The surface covered by this antibody Fv lay on the N-terminal helical repeats of a COP9 signalosome subunit 3 protein. It comprised an acidic loop with exposed hydrophobic side chains and the neighbouring helices.

Target: MFAVISVCKRLKDQVMQLQLPIQGVAPLRTAVRKLQSSSEHLTSLHSDFLLLCLLSKCYKTGLSILEEDIYEVDQPKELFLYCYYGGMINIGLKRFRKALEFLHNVVTAPMTNLNAIAIEAYKKYILVSLIHNGQRIF

Starting binder: VH: QVQLVQSGSELKKPGASVRISCKASGYTSTVYYLNWVRQAPGQGLEWMGWIFAYYGNPTYAQAFTGRFVFSLDTSVNTAYLQINSLEAGDTAVYYCARSSVNHRGTLRYWGQGTLVTVSS VL: QSALTQPPSASGSPGQSVTISCTGTSSDVSFLNYVSWYQQHPGSAPKLIIYEDKKRYSGVPDRFSGSKSGNTASLTVSGLQAEDEADYYCSSLGPDMSFVFGGGTKLTVL

Folding the sequences together gives this model.
């Protein structure tokens, strides 16, 4: 388990360095599914997988883990990245109501300090809110 | 999978305090939202607020800012609701409920409830 | 400000359909405010049945369905059975973090 996580994170870094994120999507999806104790468990590889989906524009490929109800999380950073990348993927699919839900989880999360993820989530939350609440979108 | 077991019923006098516990078993995590919900006898459900476990940050519904205190002891996977300066109107069943971290309005896992009776 | 209004009671005969409404302001039942539905039998904790307006939770019979239009969410119970006799609550969590339950509806199976 520990070694598998380390190998998968190196693979993610390698495919990003080579500018070939699509090549990491399938192996990271498999790793996430093998490392989850259940579909309710958010592993440390979820955000890495979603990032590769986002960079590869494989938005639909990310949907299956974004549609799960998450009840078990090991670190807050993993939740925030999952929600941020989930929001971005849903923007790419023009699912603005769902994107707002994901971004809302980041902007309302209790935090001791403002960080880059929270700032970017807030900017996108405001923008997508204006798009979704606009009279022409309704 | 996840079970929430609450402490037993309490009989208290006005002006006293009470602390209700809610112990989680099954898979344990330090990152979750634990909700408290009140139901007075014959009445509906009232959301009291939640606590975010990792930082221990409570958020209270407006009606519950004051005498109600949420806390956690993550070393024993237990959440607490303390009610200070008890009034007769605090007589109710109190539930803990765990929401999905990505659907915070979705309360899937519920404790069995704790009846608190406040009478002289 | 935030309130969800449900009828206090509803009834139907076995095999019929019953619809329970949940009405709020645009901030409570808007396109952002997802609605959930809970069933509560006497002496028991509530049980989640519908989330995200219309998604059935795992293990919930497909005779339970949810919908939302404008400021009103609806729970429909078709093929009514005796065990459906319970209290039903809607809930909403909005972007301003206003979480609220509706007042509840006692469903009686005649």
């Amino acid at each position: 388990m520990f070694a598998v996580i380390s190998v998968c994170k190196r693979l993610k870094d390698q495919v990003m360095q080579l500018q070939l994120p699509i090549q990491g999507v399938a192996p990271l999806r498999t790793a996430v599914r093998k490392l989850q104790s259940s579909s309710e468990h958010l592993t440390s590889l979820h955000s890495d997988f979603l990032l590769l989906c986002l960079l590869s524009k494989c938005y639909k490929t990310g949907l299956s883990i974004l549609e799960e109800d998450i009840y078990e999380v090991d670190q807050p950073k993993e939740l925030f990245l999952y929600c941020y990348y989930g929001g971005m993927i849903n923007i790419g699919l023009k699912r603005f109501r769902k994107a707002l839900e994901f971004l809302h989880n980041v902007v309302t999360a209790p935090m001791t300090n403002l960080n880059a993820i929270a700032i970017e989530a807030y900017k996108k939350y405001i923008l997508v809110s204006l798009i979704h609440n606009g009279q022409r979108i309704f | 999978q996840v079970q929430l077991v609450q402490s037993g019923s309490e009989l208290k006098k006005p002006g006293a305090s009470v602390r209700i516990s809610c112990k989680a078993s099954g898979y344990t995590s330090t990152v979750y939202y634990l909700n408290w919900v009140r139901q007075a006898p014959g009445q509906g459900l009232e959301w009291m607020g939640w606590i975010f476990a990792y930082y221990g940050n409570p958020t209270y519904a407006q009606a519950f800012t004051g005498r109600f205190v949420f806390s956690l002891d993550t070393s024993v996977n237990t959440a607490y609701l303390q009610i200070n300066s008890l009034e007769a109107g605090d007589t109710a069943v109190y539930y803990c409920a765990r929401s999905s971290v990505n659907h915070r309005g979705t309360l899937r896992y519920w404790g069995q409830g704790t009846l608190v009776t406040v009478s002289s | 400000q935030s309130a969800l209004t449900q009828p206090p009671s509803a009834s139907g005969s076995p095999g019929q359909s019953v619809t329970i409404s949940c009405t709020g302001t645009s901030s409570d039942v808007s396109f952002l405010n997802y609605v959930s539905w809970y069933q509560q039998h006497p002496g028991s904790a509530p049980k989640l049945i519908i989330y995200e307006d219309k998604k059935r939770y795992s293990g919930v019979p497909d005779r339970f369905s949810g919908s939302k239009s404008g400021n009103t969410a609806s729970l429909t119970v078709s093929g009514l059975q005796a065990e459906d006799e319970a209290d039903y609550y809607c809930s909403s969590l909005g972007p301003d973090m206003s979480f609220v339950f509706g007042g509840g509806t006692k469903l009686t199976v005649l």

All structures and outcomes here were computed predictions, not laboratory measurements. Numbering runs sequentially along each chain; binder residues are marked heavy or light, and unmarked residues are the target's. The starting binder was the first lead.

The first variant combined heavy Ser29Tyr, Tyr55Arg and Tyr109Gln with light Phe31His. The old residues had touched Glu72/Val73, Pro110/Thr112, Glu40/Tyr71 and Arg97/His132, respectively. In this binder, the swaps did not appreciably alter predicted binding. The pose shifted, and heavy Tyr29 reached Glu40 and Tyr71, perhaps making up for what heavy Gln109 lost.

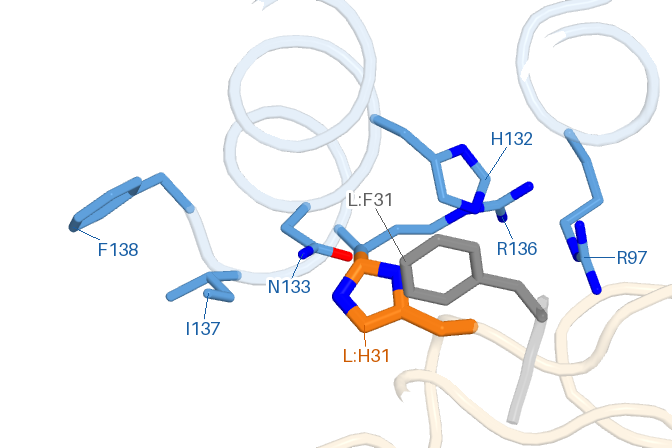
Light Phe31His near Arg97, His132 and Asn133, with the old side chain gray, the new one orange and target residues blue. Throughout, dashed lines are the polar contacts of just the one model drawn; the discussion ignores those that don't recur across predictions.

Next came heavy Tyr55His, at the Pro110/Thr112 contact, and light Tyr57Phe, which had no steady partner. This binder was predicted to match the current lead. Heavy His55 lay against Phe80 and Pro110, suggesting that a smaller ring could serve there.

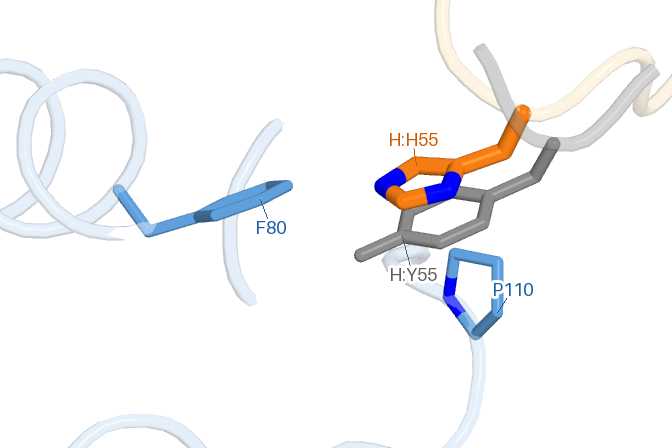
Heavy Tyr55His beside Phe80 and Pro110, with the old binder overlaid on the new pose.

Heavy Ser29Phe was tried with light Ser30Met, Tyr34Ile and Pro95Ala. Heavy Ser29 had hydrogen-bonded to the Val73 backbone, light Tyr34 had rested on Arg97 and Glu101, and light Ser30 and Pro95 had grazed Arg97 and His104. Once these were introduced, the binder became weaker in the prediction. Only light Ala95 held a steady contact, a backbone bond to His104, so the combined losses were probably responsible.

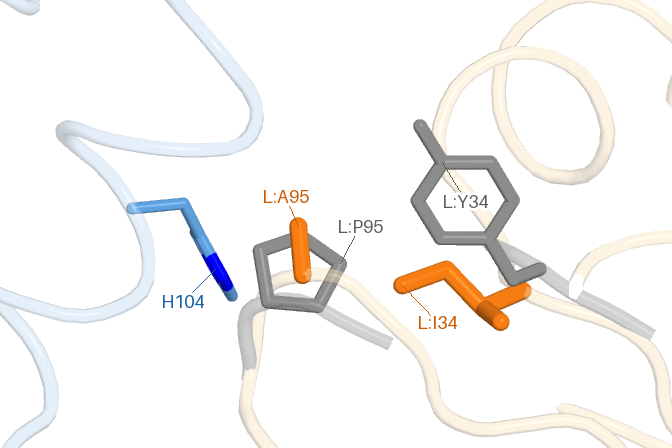
Light Tyr34Ile and Pro95Ala with His104, the old binder overlaid on the new pose.

Heavy Val31Trp and Arg108Tyr replaced a valine nestled against Val73, Gln75 and Pro76 and an arginine salt-bridged to Glu40. For predicted binding, the pair was detrimental. The tryptophan moved toward Tyr71 and Leu79, and the salt bridge vanished. Either added bulk or lost charge could have been the cause.

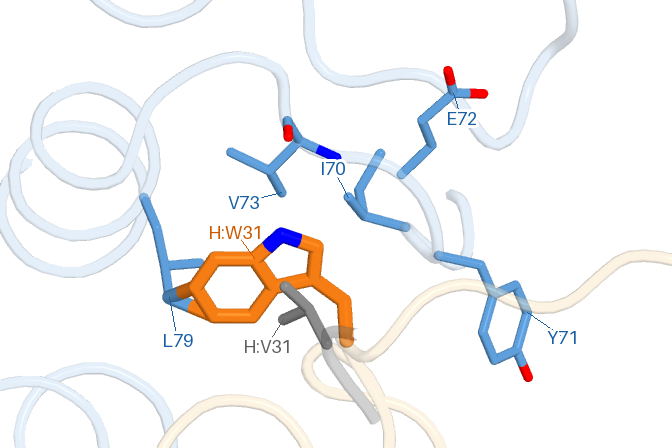
Heavy Val31Trp near Tyr71, Val73 and Leu79, with the old binder overlaid on the new pose.

Light Phe31Arg and Tyr34Asp removed the rings lying against His132 and Arg97/Glu101. Carrying them, the binder was expected to attach about as firmly as before. The arginine found no steady partner and the aspartate sat near the like-charged Glu101, but new heavy-chain backbone bonds to Tyr71 may have compensated.

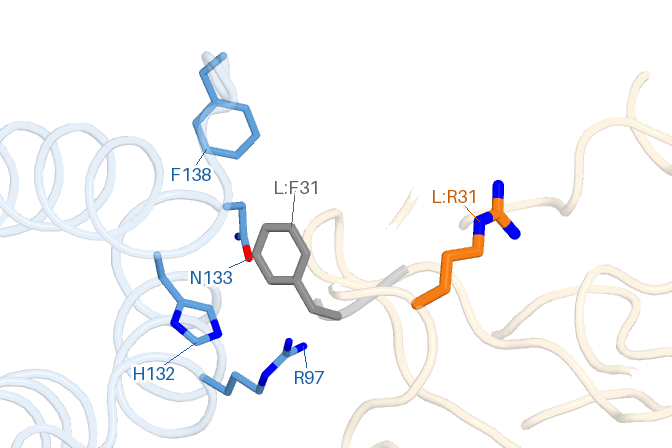
Light Phe31Arg near Arg97, His132 and Asn133.

In heavy CDR3, Ser100Gly removed a hydroxyl bonded to the Ile70 backbone, while Thr106Asp changed a residue brushing Tyr71. The swaps left predicted binding essentially unchanged. The glycine bonded to Tyr71 through its backbone, so the hydroxyl appeared dispensable.

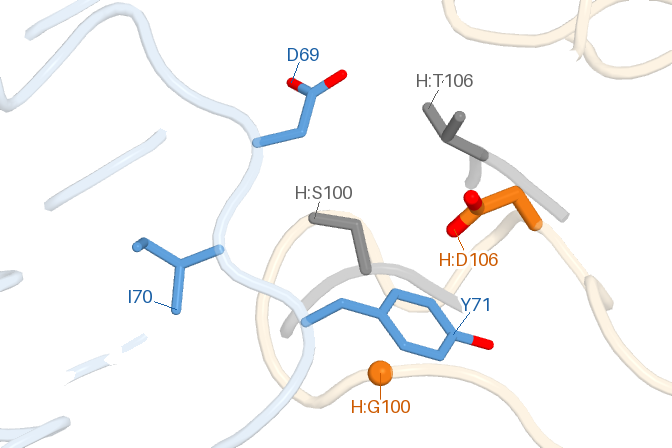
Heavy Ser100Gly and Thr106Asp beside Asp69, Ile70 and Tyr71.

Heavy Tyr54Asn took a ring off Pro76, and light Asp53Ser altered a faint contact with Arg97. This variant kept level with the current lead in modelled binding. The asparagine only grazed Leu79 and the serine had no steady partner, suggesting that neither original contact was essential.

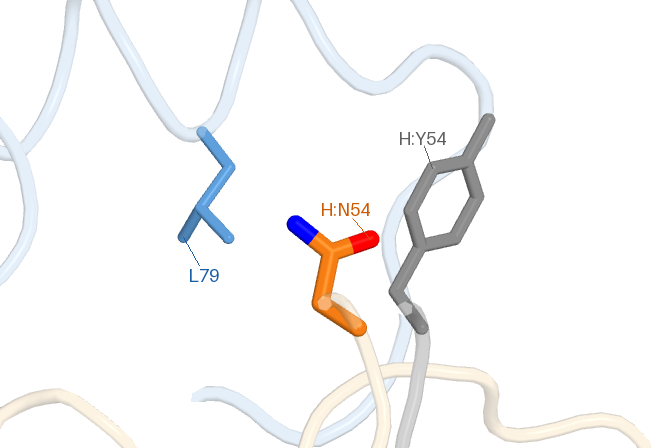
Heavy Tyr54Asn near Leu79, with the old binder overlaid on the new pose.

Heavy Thr30Ala, at the edge of Val73 and Asp74, accompanied heavy Arg108Lys, at the Glu40 salt bridge. With these in place, the binder was predicted to be neither tighter nor weaker. The alanine bonded backbone to backbone with Val73. Lysine kept the bridge and the Tyr71 contact, as tyrosine had not, hinting that positive charge mattered here.

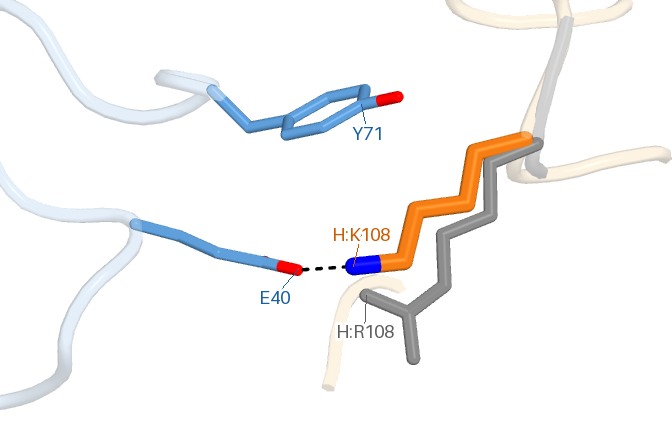
Heavy Arg108Lys with Glu40 and Tyr71.

Heavy Val31Phe revisited the Val73/Pro76 patch, alongside heavy Asn102Thr, where asparagine had bonded to the backbones of Glu68 and Ile70. The computed effect on binding was unfavourable. Threonine lost the Ile70 bond, and phenylalanine left Gln75 and Pro76. Both large rings tried at heavy 31 had now accompanied a shifted pose and a setback, though neither was tested alone.

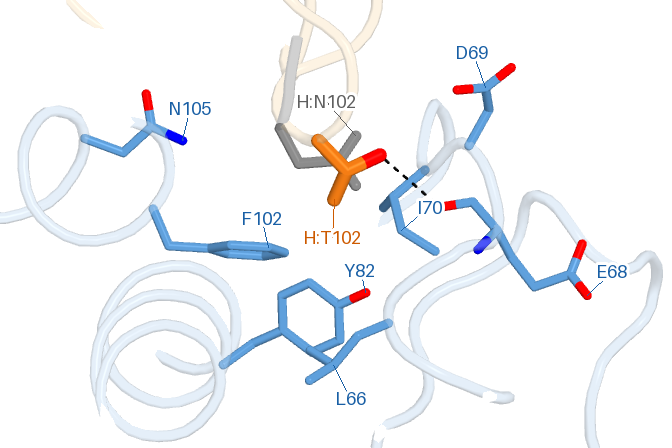
Heavy Asn102Thr among Glu68, Ile70, Tyr82 and Phe102.

In light CDR2, Glu52Tyr removed a salt bridge to Lys98, and Lys55Arg changed a residue with no steady contact. So modified, the binder was expected to attach more firmly, and it became the current lead. The tyrosine hydrogen-bonded to Asp69 and the arginine skimmed Glu67. A less negative loop may have suited this acidic stretch, although the pose also moved.

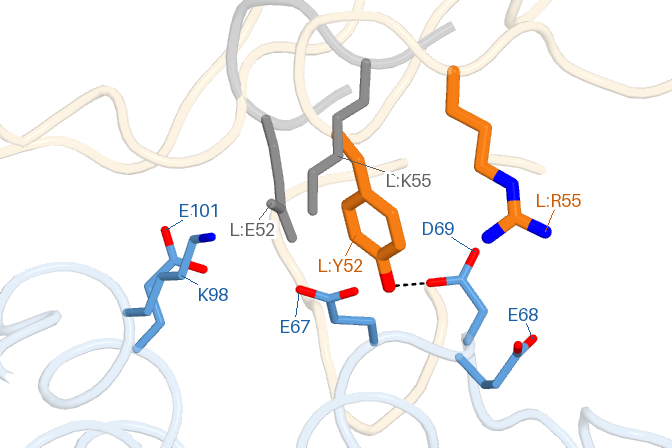
Light Glu52Tyr and Lys55Arg near Glu67, Asp69 and Lys98.

On that lead, heavy Arg98Ile joined light Asp28Pro, Asn33Glu and Tyr34Arg. The old residues had met the Tyr71 backbone, Gln135 (faintly), Arg97 and Lys98/Glu101, respectively. Together the swaps made no real difference to predicted binding. The isoleucine leaned on Tyr71, while light Arg34 paired with Glu101 but approached Lys98, so attraction and repulsion may have cancelled.

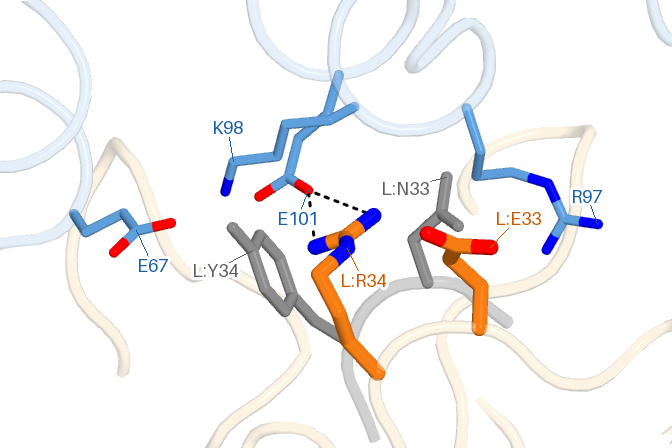
Light Tyr34Arg and Asn33Glu near Arg97, Lys98 and Glu101.

Heavy Tyr27Phe altered a ring lying against Tyr71 and Glu72, and heavy Asn57Asp a residue just reaching Pro110. This binder fell short of the current lead in the prediction. The phenylalanine retained only slight contact with Glu72, while the aspartate settled against Pro110. The hydroxyl may have positioned the ring, but the added charge could also have hurt.

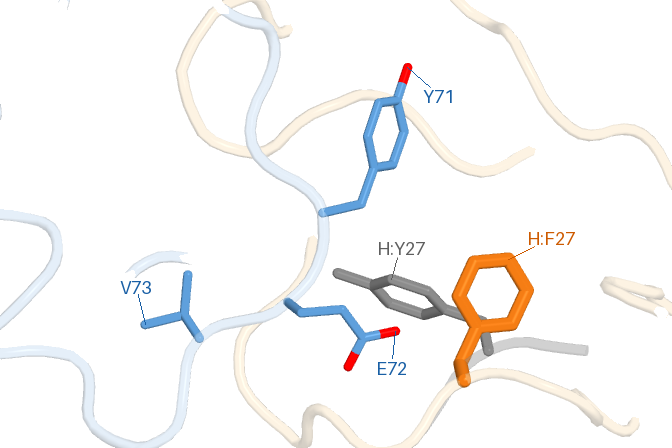
Heavy Tyr27Phe beside Tyr71, Glu72 and Val73.

Heavy Arg104Phe came with light Ser30Arg, Asn33Ile and Tyr52Phe. The arginine had hydrogen-bonded to His104, Asn105 and Thr108, and the tyrosine to Asp69; the serine had grazed Arg97 and His132, and the asparagine had rested on Arg97. Once these were introduced, predicted binding became far weaker. Neither phenylalanine could supply the side-chain hydrogen bonds, a plausible cause, though blame could not be divided.

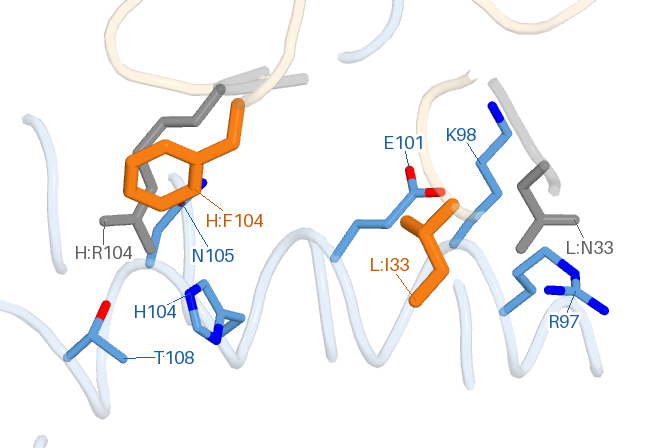
Heavy Arg104Phe and light Asn33Ile near Glu101, His104, Asn105 and Thr108.

Heavy Ser99Ala and Gly105Ser changed a residue brushing Tyr71 and one with no steady partner. For modelled binding the pair was beneficial, and both were carried into a new lead. The alanine still only brushed Tyr71, whereas the serine gained a hydrogen bond to Glu101, making it the likelier contributor.

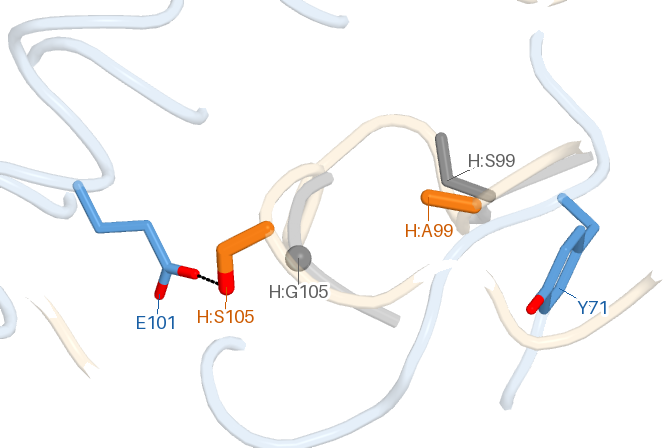
Heavy Ser99Ala and Gly105Ser with Tyr71 and Glu101.

Heavy Tyr27Trp was paired with heavy Arg98Lys. The tyrosine had by now bonded to Glu40 and lain against Tyr71 and Glu72, while the arginine only skimmed Tyr71. Carrying both, the binder was expected to attach far less firmly. Tryptophan kept only Glu72, whereas lysine gained a bond to the Tyr71 backbone. As with phenylalanine earlier, losing the tyrosine was the leading suspect.

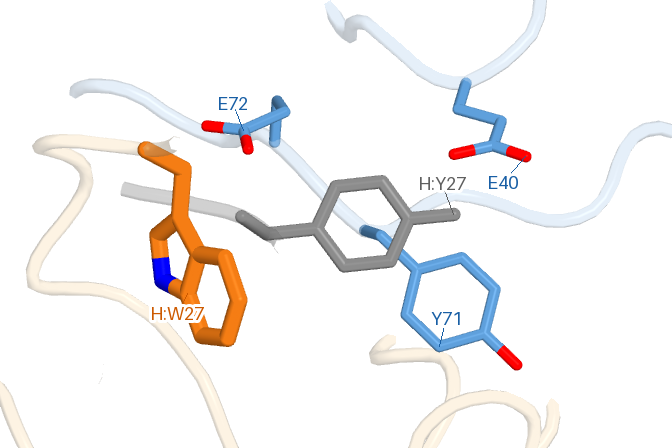
Heavy Tyr27Trp near Glu40, Tyr71 and Glu72.

Heavy Ser100Ala, Val101Leu and His103Lys were combined with light Tyr52Glu. The serine had bonded to Asp69, the valine had touched Ile70 and Leu79, the histidine had bonded to Glu101 and the Leu66 and Glu68 backbones, and the tyrosine to Lys98 and Glu101. In this binder, the swaps boosted predicted binding, and all were kept. Leucine reached further, to Tyr71 and Val73, and lysine formed a salt bridge with Asp69; better hydrophobic filling and charge pairing probably helped. Light Glu52 regained Lys98 despite nearby Glu101, so tyrosine was evidently not required there.

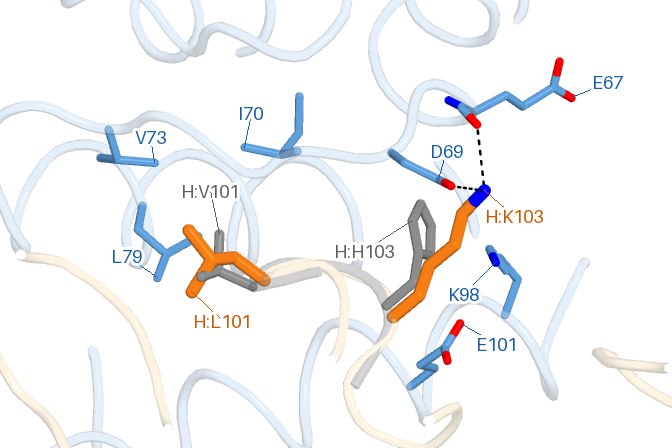
Heavy His103Lys and Val101Leu near Glu67, Asp69, Ile70, Val73 and Leu79.

That variant was the overall best, predicted to bind far better than the start, with a confidently modelled interface. It retained heavy Ser99Ala, Ser100Ala, Val101Leu, His103Lys and Gly105Ser, plus light Lys55Arg.

Final binder: VH: QVQLVQSGSELKKPGASVRISCKASGYTSTVYYLNWVRQAPGQGLEWMGWIFAYYGNPTYAQAFTGRFVFSLDTSVNTAYLQINSLEAGDTAVYYCARAALNKRSTLRYWGQGTLVTVSS VL: QSALTQPPSASGSPGQSVTISCTGTSSDVSFLNYVSWYQQHPGSAPKLIIYEDKRRYSGVPDRFSGSKSGNTASLTVSGLQAEDEADYYCSSLGPDMSFVFGGGTKLTVL

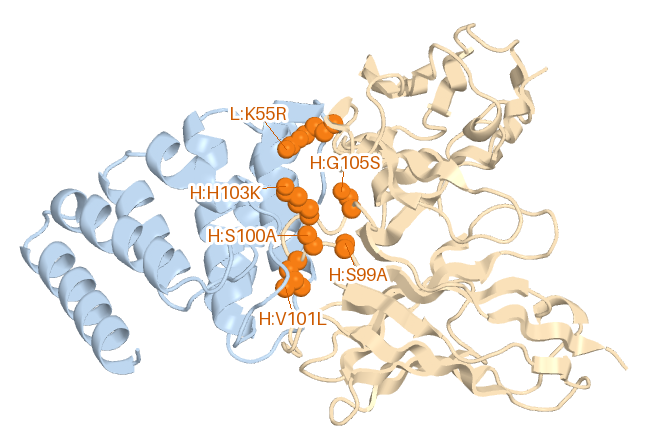
The final complex, target pale blue and binder pale orange, with side chains that differ from the start as orange spheres.

Since swaps always came in groups, the preferences of single positions remained inferences. The predictions favoured a heavy CDR3 fitted closely to the loop around Ile70 and Tyr71: small residues at 99 and 100, an aliphatic side chain at 101, and asparagine at 102 to bond with the backbone. They favoured positive charges at heavy 103 and 108 for Asp69 and Glu40, and hydrogen-bond donors at heavy 104 and 105 for Asn105, Thr108 and Glu101. In heavy CDR1, tyrosine at 27 and a compact valine at 31 fared best. Light 52 did well with glutamate or tyrosine, while heavy 54 and 55 and light 31 were forgiving. The changes to avoid were large rings at heavy 31, other aromatics at heavy 27, and rings in place of the arginines at heavy 104 and 108.